Client: The target is a carboxypeptidase regulatory-like domain-containing protein from Myxococcota.

Target sequence: MMTRWMLLILLAACGATPSPTTTPTPTPIPTQPGYLSADGTRVNAERVYVGDCAPAGSRGGCHEITLRPDGTYRNFLYDAAITGTYTIAGTTVTLTGDDPAMSEQLTLSPDGEKLGTLTLKHTAPE

Starting nanobody: DVQLQESGGGLVQAGGSLRLSCAASGSISSMLLVGWWRQAPGKEREFVARILGRRGRALADSVKGRFTISIDSAENTLALQMNRLKPEDTAVYYCFAHRSDDYWGQGTQVTVSS

Backbone model:
Amino acid sequence: MMTRWMLLILLAACGATPSPTTTPTPTPIPTQPGYLSADGTRVNAERVYVGDCAPAGSRGGCHEITLRPDGTYRNFLYDAAITGTYTIAGTTVTLTGDDPAMSEQLTLSPDGEKLGTLTLKHTAPE
Amino acid sequence: DVQLQESGGGLVQAGGSLRLSCAASGSISSMLLVGWWRQAPGKEREFVARILGRRGRALADSVKGRFTISIDSAENTLALQMNRLKPEDTAVYYCFAHRSDDYWGQGTQVTVSS
Repeated sequence: MMTRWMLLILLAACGATPSPTTTPTPTPIPTQPGYLSADGTRVNAERVYVGDCAPAGSRGGCHEITLRPDGTYRNFLYDAAITGTYTIAGTTVTLTGDDPAMSEQLTLSPDGEKLGTLTLKHTAPE
Repeated sequence: DVQLQESGGGLVQAGGSLRLSCAASGSISSMLLVGWWRQAPGKEREFVARILGRRGRALADSVKGRFTISIDSAENTLALQMNRLKPEDTAVYYCFAHRSDDYWGQGTQVTVSS
């Protein structure tokens, strides 16, 4: 009496191709110009932008806009000042007056050297 | 874009009066600052008078008590009333307005003869 048995075929059907494991690459933090705060909304030190000046020997000063690192501004128009808070978004500076009717927007040049028509006051190098 | 046009200049004898007007293509009452500057021959442009917001008026010391600045909202004009004029007031008078941008008029000549 003959025993019948067996066909062999082993197929290892492990479809375990390892998926490539990628460690997430940290997203680069956008770089702000060196004169701005880390979040880019303020200046990191006081900046004074100067425009037209009263002639020598007359009363009054120049048109000056001061931006402060605490988020306050002063827009000095000869012998009067508008004060309030500001924020920077890209090239737009929004000046929000203590009186909201005095609010305005100005364009900041990409290098920070101009604010509207006013030019940054520099300290002479030593 | 705001356009400014001055009128009311001319020749006047010392002690006389003139009223300058400045018409604007946009609302004058919407400006942060409106005012008058002047430039005499061979001199730099100098401040005369301004209105800041709705009520912050200032005048140069040389014109205080003689000049009055006002806004006529109905006419949408800025005015400069000039009384007791002196030869030293001879200049081109410029209308100025500011909100975000600066706007200048073309100027009107005022000549005060002695």

Consultant: Every structure and outcome here comes from computational prediction, not from measurement.

Client: Numbering each chain sequentially, the first variant makes L52Y and S100G in the binder. L52, in CDR2, rests on target I82, while S100, in CDR3, hydrogen-bonds with target E104 and Q105. What happens?

Consultant: It underperforms the starting design in silico. No reliable binding pose emerges, so there are no new contacts to read, and neither mutation can be singled out. The starting design remains the template, the best so far.

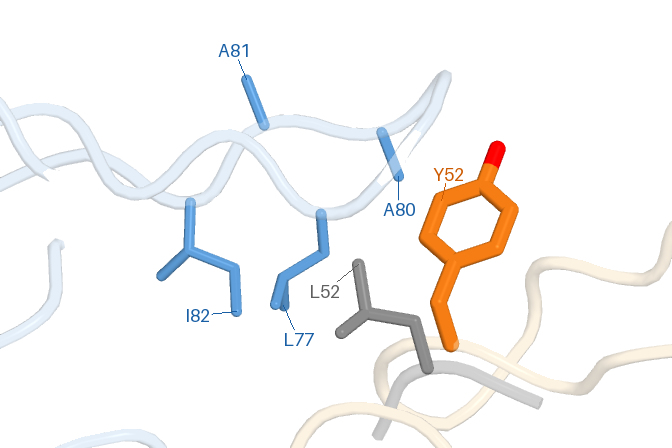
L52Y near target L77, A80 and I82, with the old side chain gray, the new one orange and target residues blue. Here and below, any dashes link polar atoms that lie close in one sampled model; the text counts only contacts that most of the models share.

Client: What about L32I in CDR1, where the leucine lies against target M102 and E104?

Consultant: The predicted effect is positive, and L32I enters the template. Isoleucine touches the same two residues, but the pose shifts and binder E46 leaves target P55. Branching closer to the backbone may seat the loop better, though the contacts alone don't explain the gain.

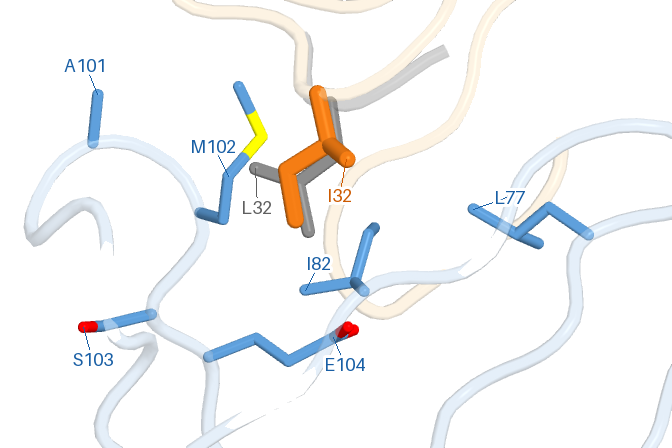
L32I beside target L77, I82, M102 and E104.

Client: In CDR3, H98 touches target L77 and hydrogen-bonds to target E104. How does H98Y fare?

Consultant: It is predicted to stabilize the complex and is carried forward. Tyrosine keeps both interactions, packs against target H63 and E104, and adds a hydrogen bond to target N75. Its ring probably covers more of these target strands while placing the hydroxyl within reach of two polar partners.

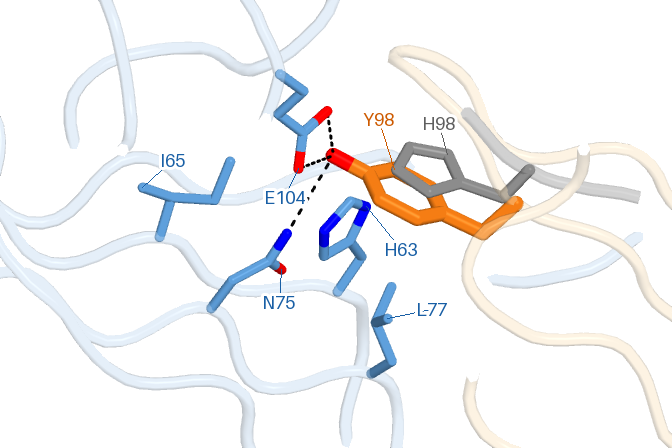
H98Y among target H63, N75, L77 and E104.

Client: Suppose G53K comes with S100G. Binder G53 only grazes target M102, and S100 bonds to target E104 through its own backbone.

Consultant: That variant comes out far behind in the prediction. K53 packs against M102 and G100 keeps the backbone bond, but the pose moves. Binder L52 loses target I82 and M102, and binder F47 loses target D79. New contacts with target A81 and R59 apparently cannot make up for that packing.

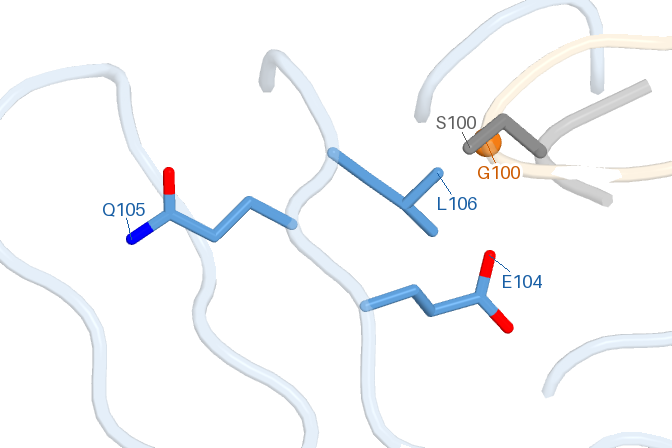
S100G alongside target E104, Q105 and L106.

Client: And G53S with S100G, starting from those same contacts with target M102 and E104?

Consultant: This pair is computed to be unfavorable. Serine only brushes M102 and the backbone bond survives, yet binder L52 leaves target I82, binder R55 loses a salt bridge to target D99, and binder R99 loses a hydrogen bond to target S103. Since both variants share S100G, lysine seems more disruptive than serine at 53.

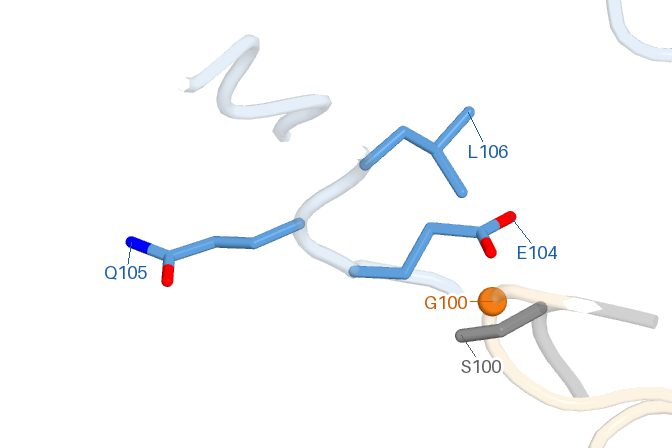
S100G, from the variant with G53S, near target E104, Q105 and L106.

Client: Binder L52 sits against target I82 and M102. What does L52V do alone?

Consultant: It underperforms the template in silico. Valine touches target A80 instead, and the salt bridge to target D99 and a hydrogen bond to target H63 disappear elsewhere. One carbon shorter than leucine, it probably cannot span the hydrophobic patch formed by I82 and M102.

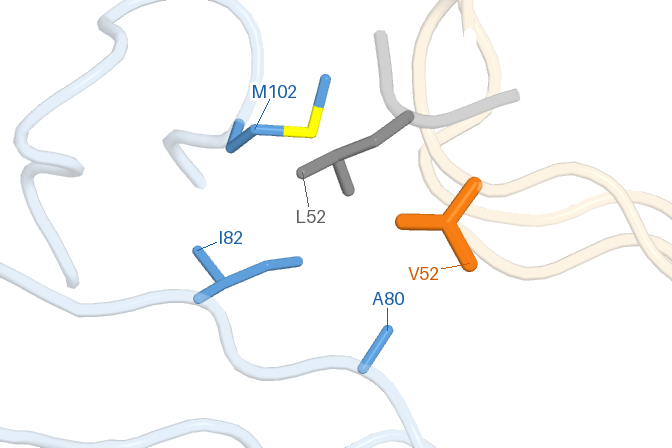
L52V with target A80, I82 and M102.

Client: How about I32D, replacing the binder isoleucine that contacts target M102 and E104?

Consultant: The predicted effect is negative, so I32 stays. Aspartate still touches M102, but it brings a negative charge close to that of E104. Repulsion, along with a poorer match to the nonpolar methionine, is the likely cost.

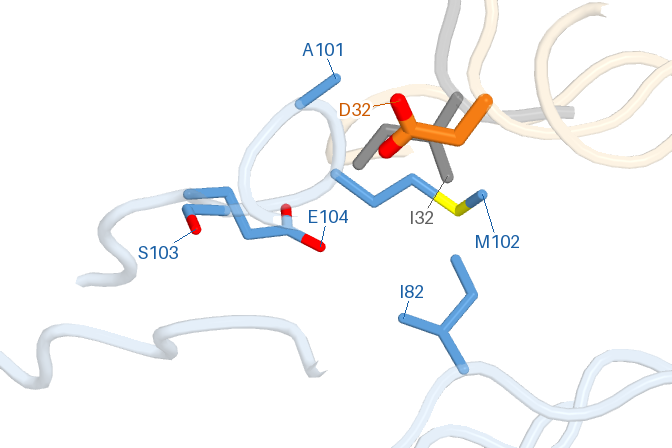
I32D near target I82, M102 and E104.

Client: Next come S100Q and D101A together. Binder S100 has its backbone bond to target E104, and D101 hydrogen-bonds to target T117.

Consultant: This variant outperforms the template in silico, and both mutations are kept. Q100 retains the backbone bond, hydrogen-bonds to the backbone of target Q105 and packs against target L106, while A101 hardly reaches T117. Glutamine's longer reach along the strand may outweigh the lost bond, but the two contributions cannot be separated.

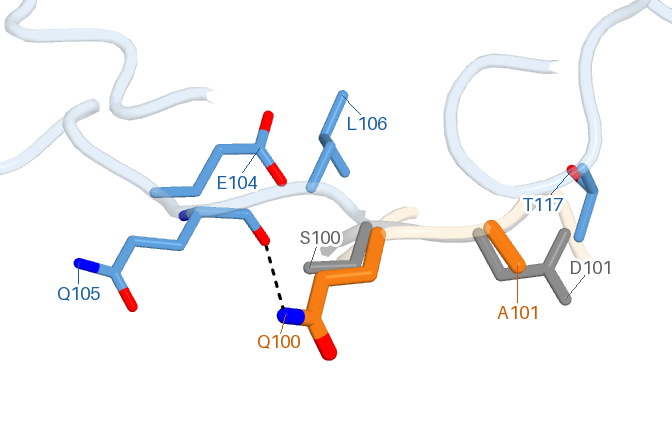
S100Q and D101A beside target E104, Q105, L106 and T117.

Client: Binder Y98 packs against target H63, L77 and E104 and hydrogen-bonds to N75 and E104. What follows from Y98F?

Consultant: It is predicted to destabilize the complex strongly. Phenylalanine keeps the same packing partners but makes neither hydrogen bond. Because the two side chains differ only by a hydroxyl, those bonds probably supply much of tyrosine's value here.

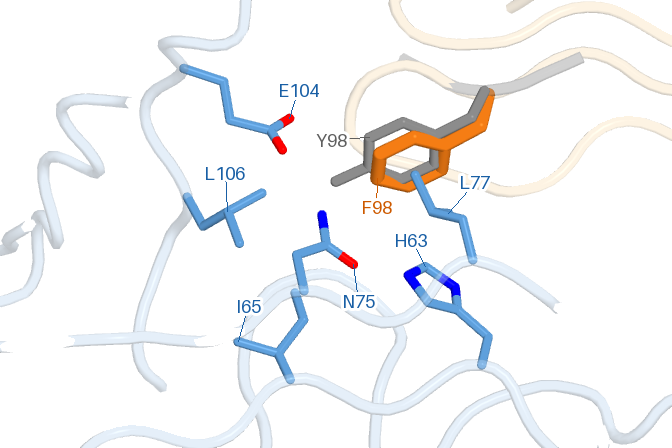
Y98F among target H63, N75, L77 and E104.

Client: And Y98M, which puts a flexible chain where the binder's ring meets target H63, N75, L77 and E104?

Consultant: Methionine comes out far behind in the prediction. The binder cannot be placed with confidence, so its contacts are unknown. Methionine offers neither a flat ring nor a hydroxyl, which may be why it substitutes so poorly.

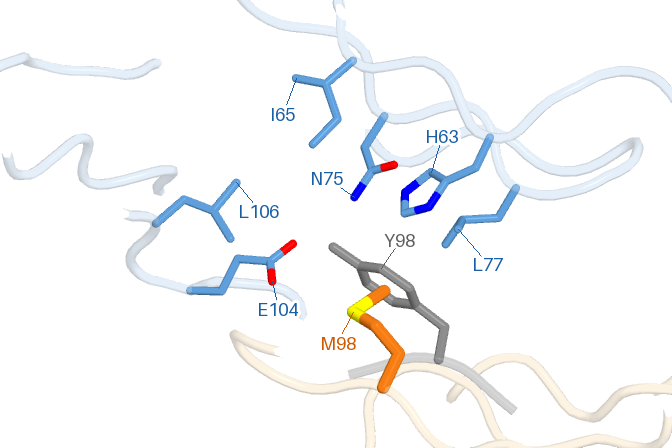
Y98M with target H63, N75, L77 and E104.

Client: In the current template, R50 of CDR2 makes only glancing contact with target A80. What does R50Y change?

Consultant: The predicted effect is about neutral, and the template keeps R50. Tyrosine lies more fully against A80, but extra contact with that small loop residue seems to bring no net benefit.

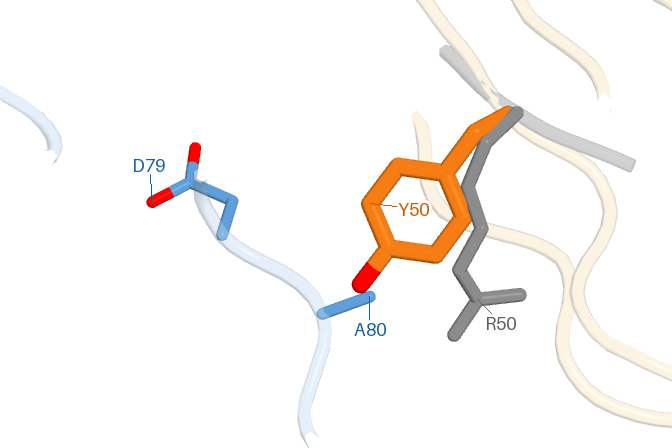
R50Y next to target D79 and A80.

Client: Take L52I with Y98V. Binder L52 covers target I82 and M102, and Y98 engages target H63, N75, L77 and E104.

Consultant: Together they are computed to be highly unfavorable, and no dependable pose results. Valine is short and cannot form tyrosine's side-chain hydrogen bonds, so the earlier mutations at 98 make it a plausible cause. The share due to L52I is unknown.

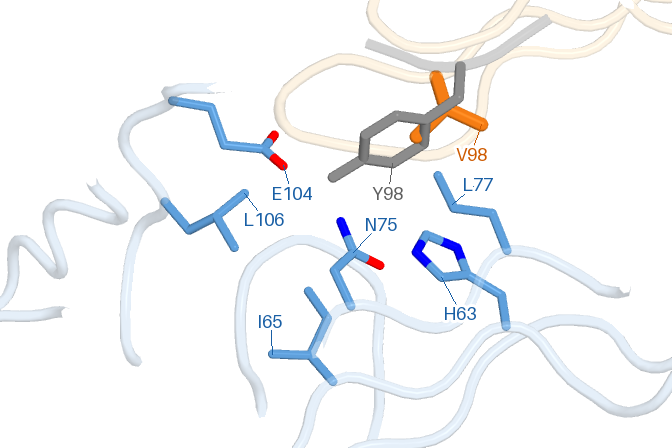
Y98V near target H63, N75, L77 and E104.

Client: What about F96W, at the base of CDR3? The phenylalanine rests on target L77 and Y78.

Consultant: It underperforms by a wide margin in silico. Tryptophan keeps Y78 but loses L77, and the pose shifts, separating binder D102 from target H63 and binder E44 from target R59. The larger ring probably does not fit without displacing its neighbors.

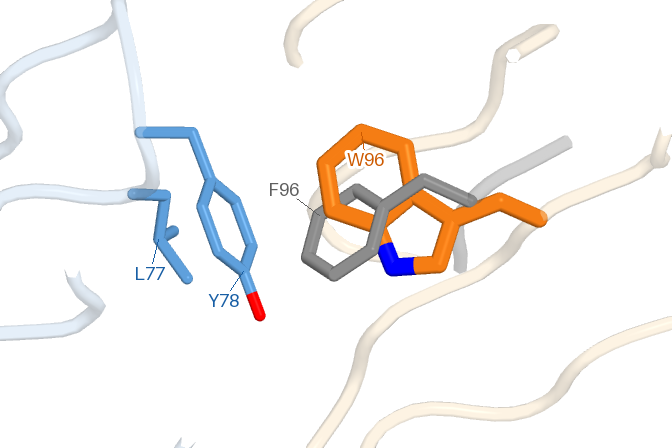
F96W against target L77 and Y78.

Client: Back at binder R50, with its slight touch on target A80, how does R50L do?

Consultant: The predicted effect is strongly negative. Leucine packs against A80, while binder R45 loses target P55 and binder D102 loses its packing on target Y78. Tyrosine also removes the charge and contacts A80 without such a penalty, so the local contacts don't explain the difference. The losses elsewhere may contribute.

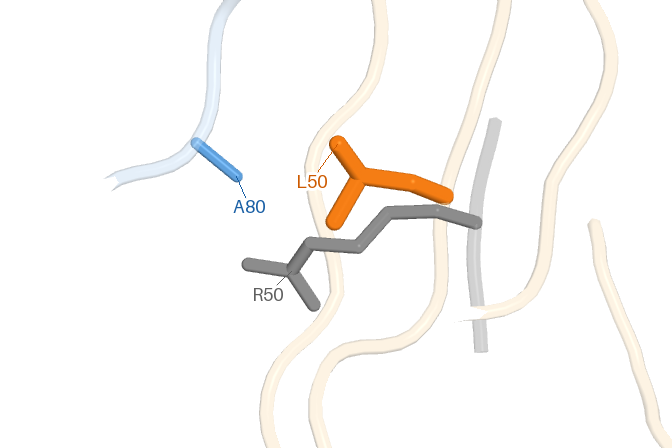
R50L beside target A80.

Client: G53N changes only the binder glycine that skims target M102. What is the result?

Consultant: It falls far behind the template in the prediction. Asparagine gains packing on M102, and binder R45 comes away from target P55. Those changes hardly account for so large a drop. As the lysine and serine variants also trail, CDR2 may need glycine's small size or backbone freedom here.

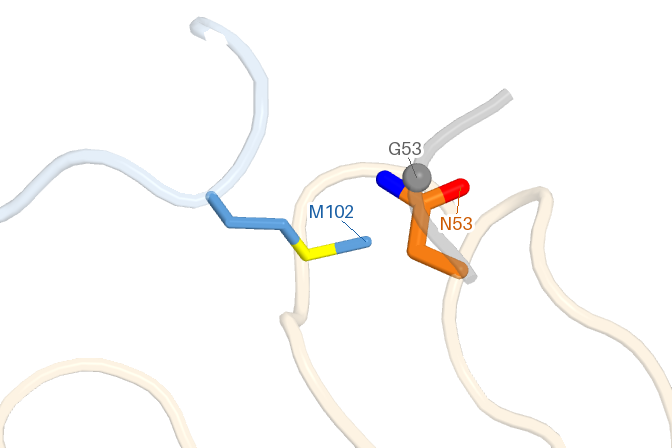
G53N next to target M102.

Client: What of Y98R? The binder's tyrosine touches target H63 and L77 and bonds to N75 and the acidic E104.

Consultant: Arginine is predicted to destabilize the complex severely. A salt bridge to E104 is chemically conceivable, but there is no trustworthy pose to support one. A long, flexible, charged side chain probably cannot reproduce the geometry of a rigid ring tipped with a hydroxyl.

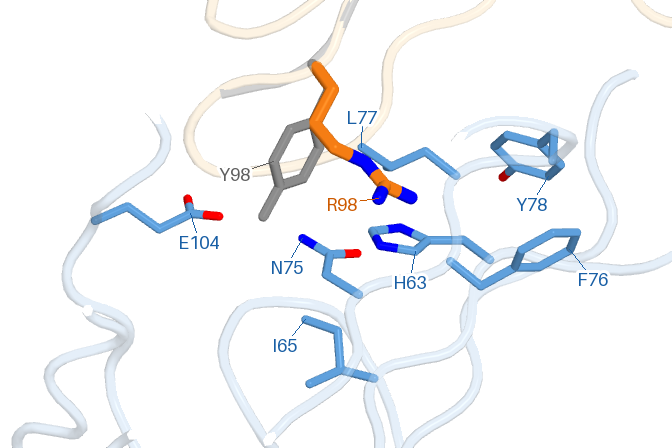
Y98R laid onto the template's pose, with target H63, N75, L77 and E104.

Client: And L52M with Y98H? Binder L52 contacts target I82 and M102, while Y98 contacts target H63, N75, L77 and E104.

Consultant: The combination is computed to be unfavorable. Methionine keeps both of leucine's partners and adds target A80. Histidine holds L77 and a hydrogen bond to E104, but gives up H63 and N75. Undoing the earlier gain at 98 is a likely cause, although L52M is not tested alone.

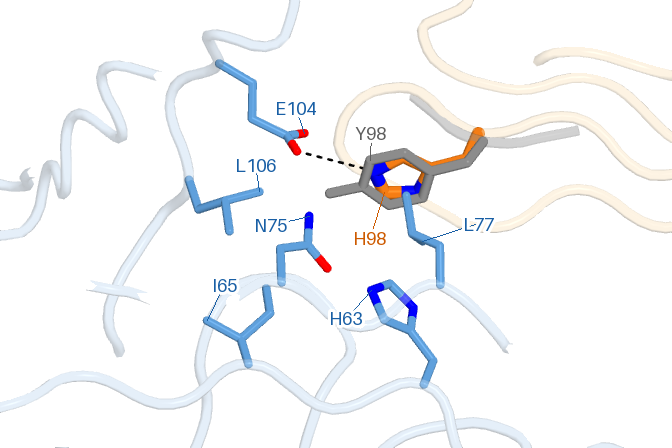
Y98H among target H63, N75, L77 and E104.

Client: Which design is best overall?

Consultant: The template carrying L32I, H98Y, S100Q and D101A. It comes out far ahead of the starting design in the prediction, and its interface is modelled with moderate confidence.

Final sequence: DVQLQESGGGLVQAGGSLRLSCAASGSISSMILVGWWRQAPGKEREFVARILGRRGRALADSVKGRFTISIDSAENTLALQMNRLKPEDTAVYYCFAYRQADYWGQGTQVTVSS

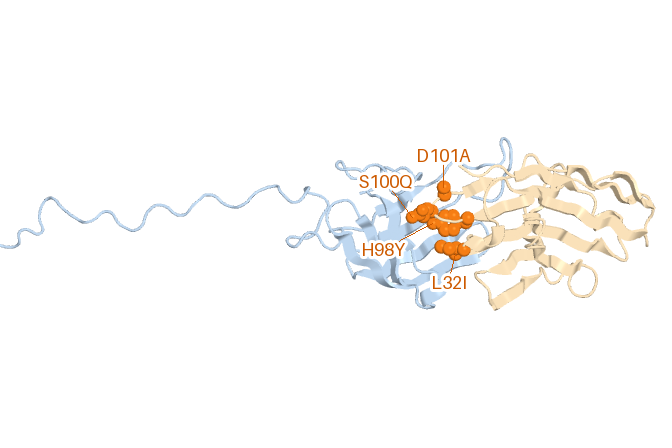
The whole final complex, with the target pale blue, the binder pale orange and the side chains that differ from the start as orange spheres.

Client: So what does this target want from a binder?

Consultant: The predictions most clearly favor tyrosine at binder position 98, with its ring against target H63 and L77 and its hydroxyl bonding to N75 and E104. Around it, they favor nonpolar side chains of a particular size and shape: isoleucine at 32 against target M102, leucine at 52 across target I82 and M102, and phenylalanine at 96 on target L77 and Y78. Glycine is preferred at 53, and Q100 with A101 is favored as a pair.

Binder R45, D102 and W104 also support the modelled interface around target P55, H63 and Y78, though no mutation tests them directly.

The predictions argue against replacing the binder's Y98, placing a negative charge at 32, shortening 52, enlarging 96 or adding a side chain at 53. Position 50 accepts arginine or tyrosine but fares poorly with leucine. An added contact is not enough by itself: several variants gain one locally, lose others across the interface and come out behind.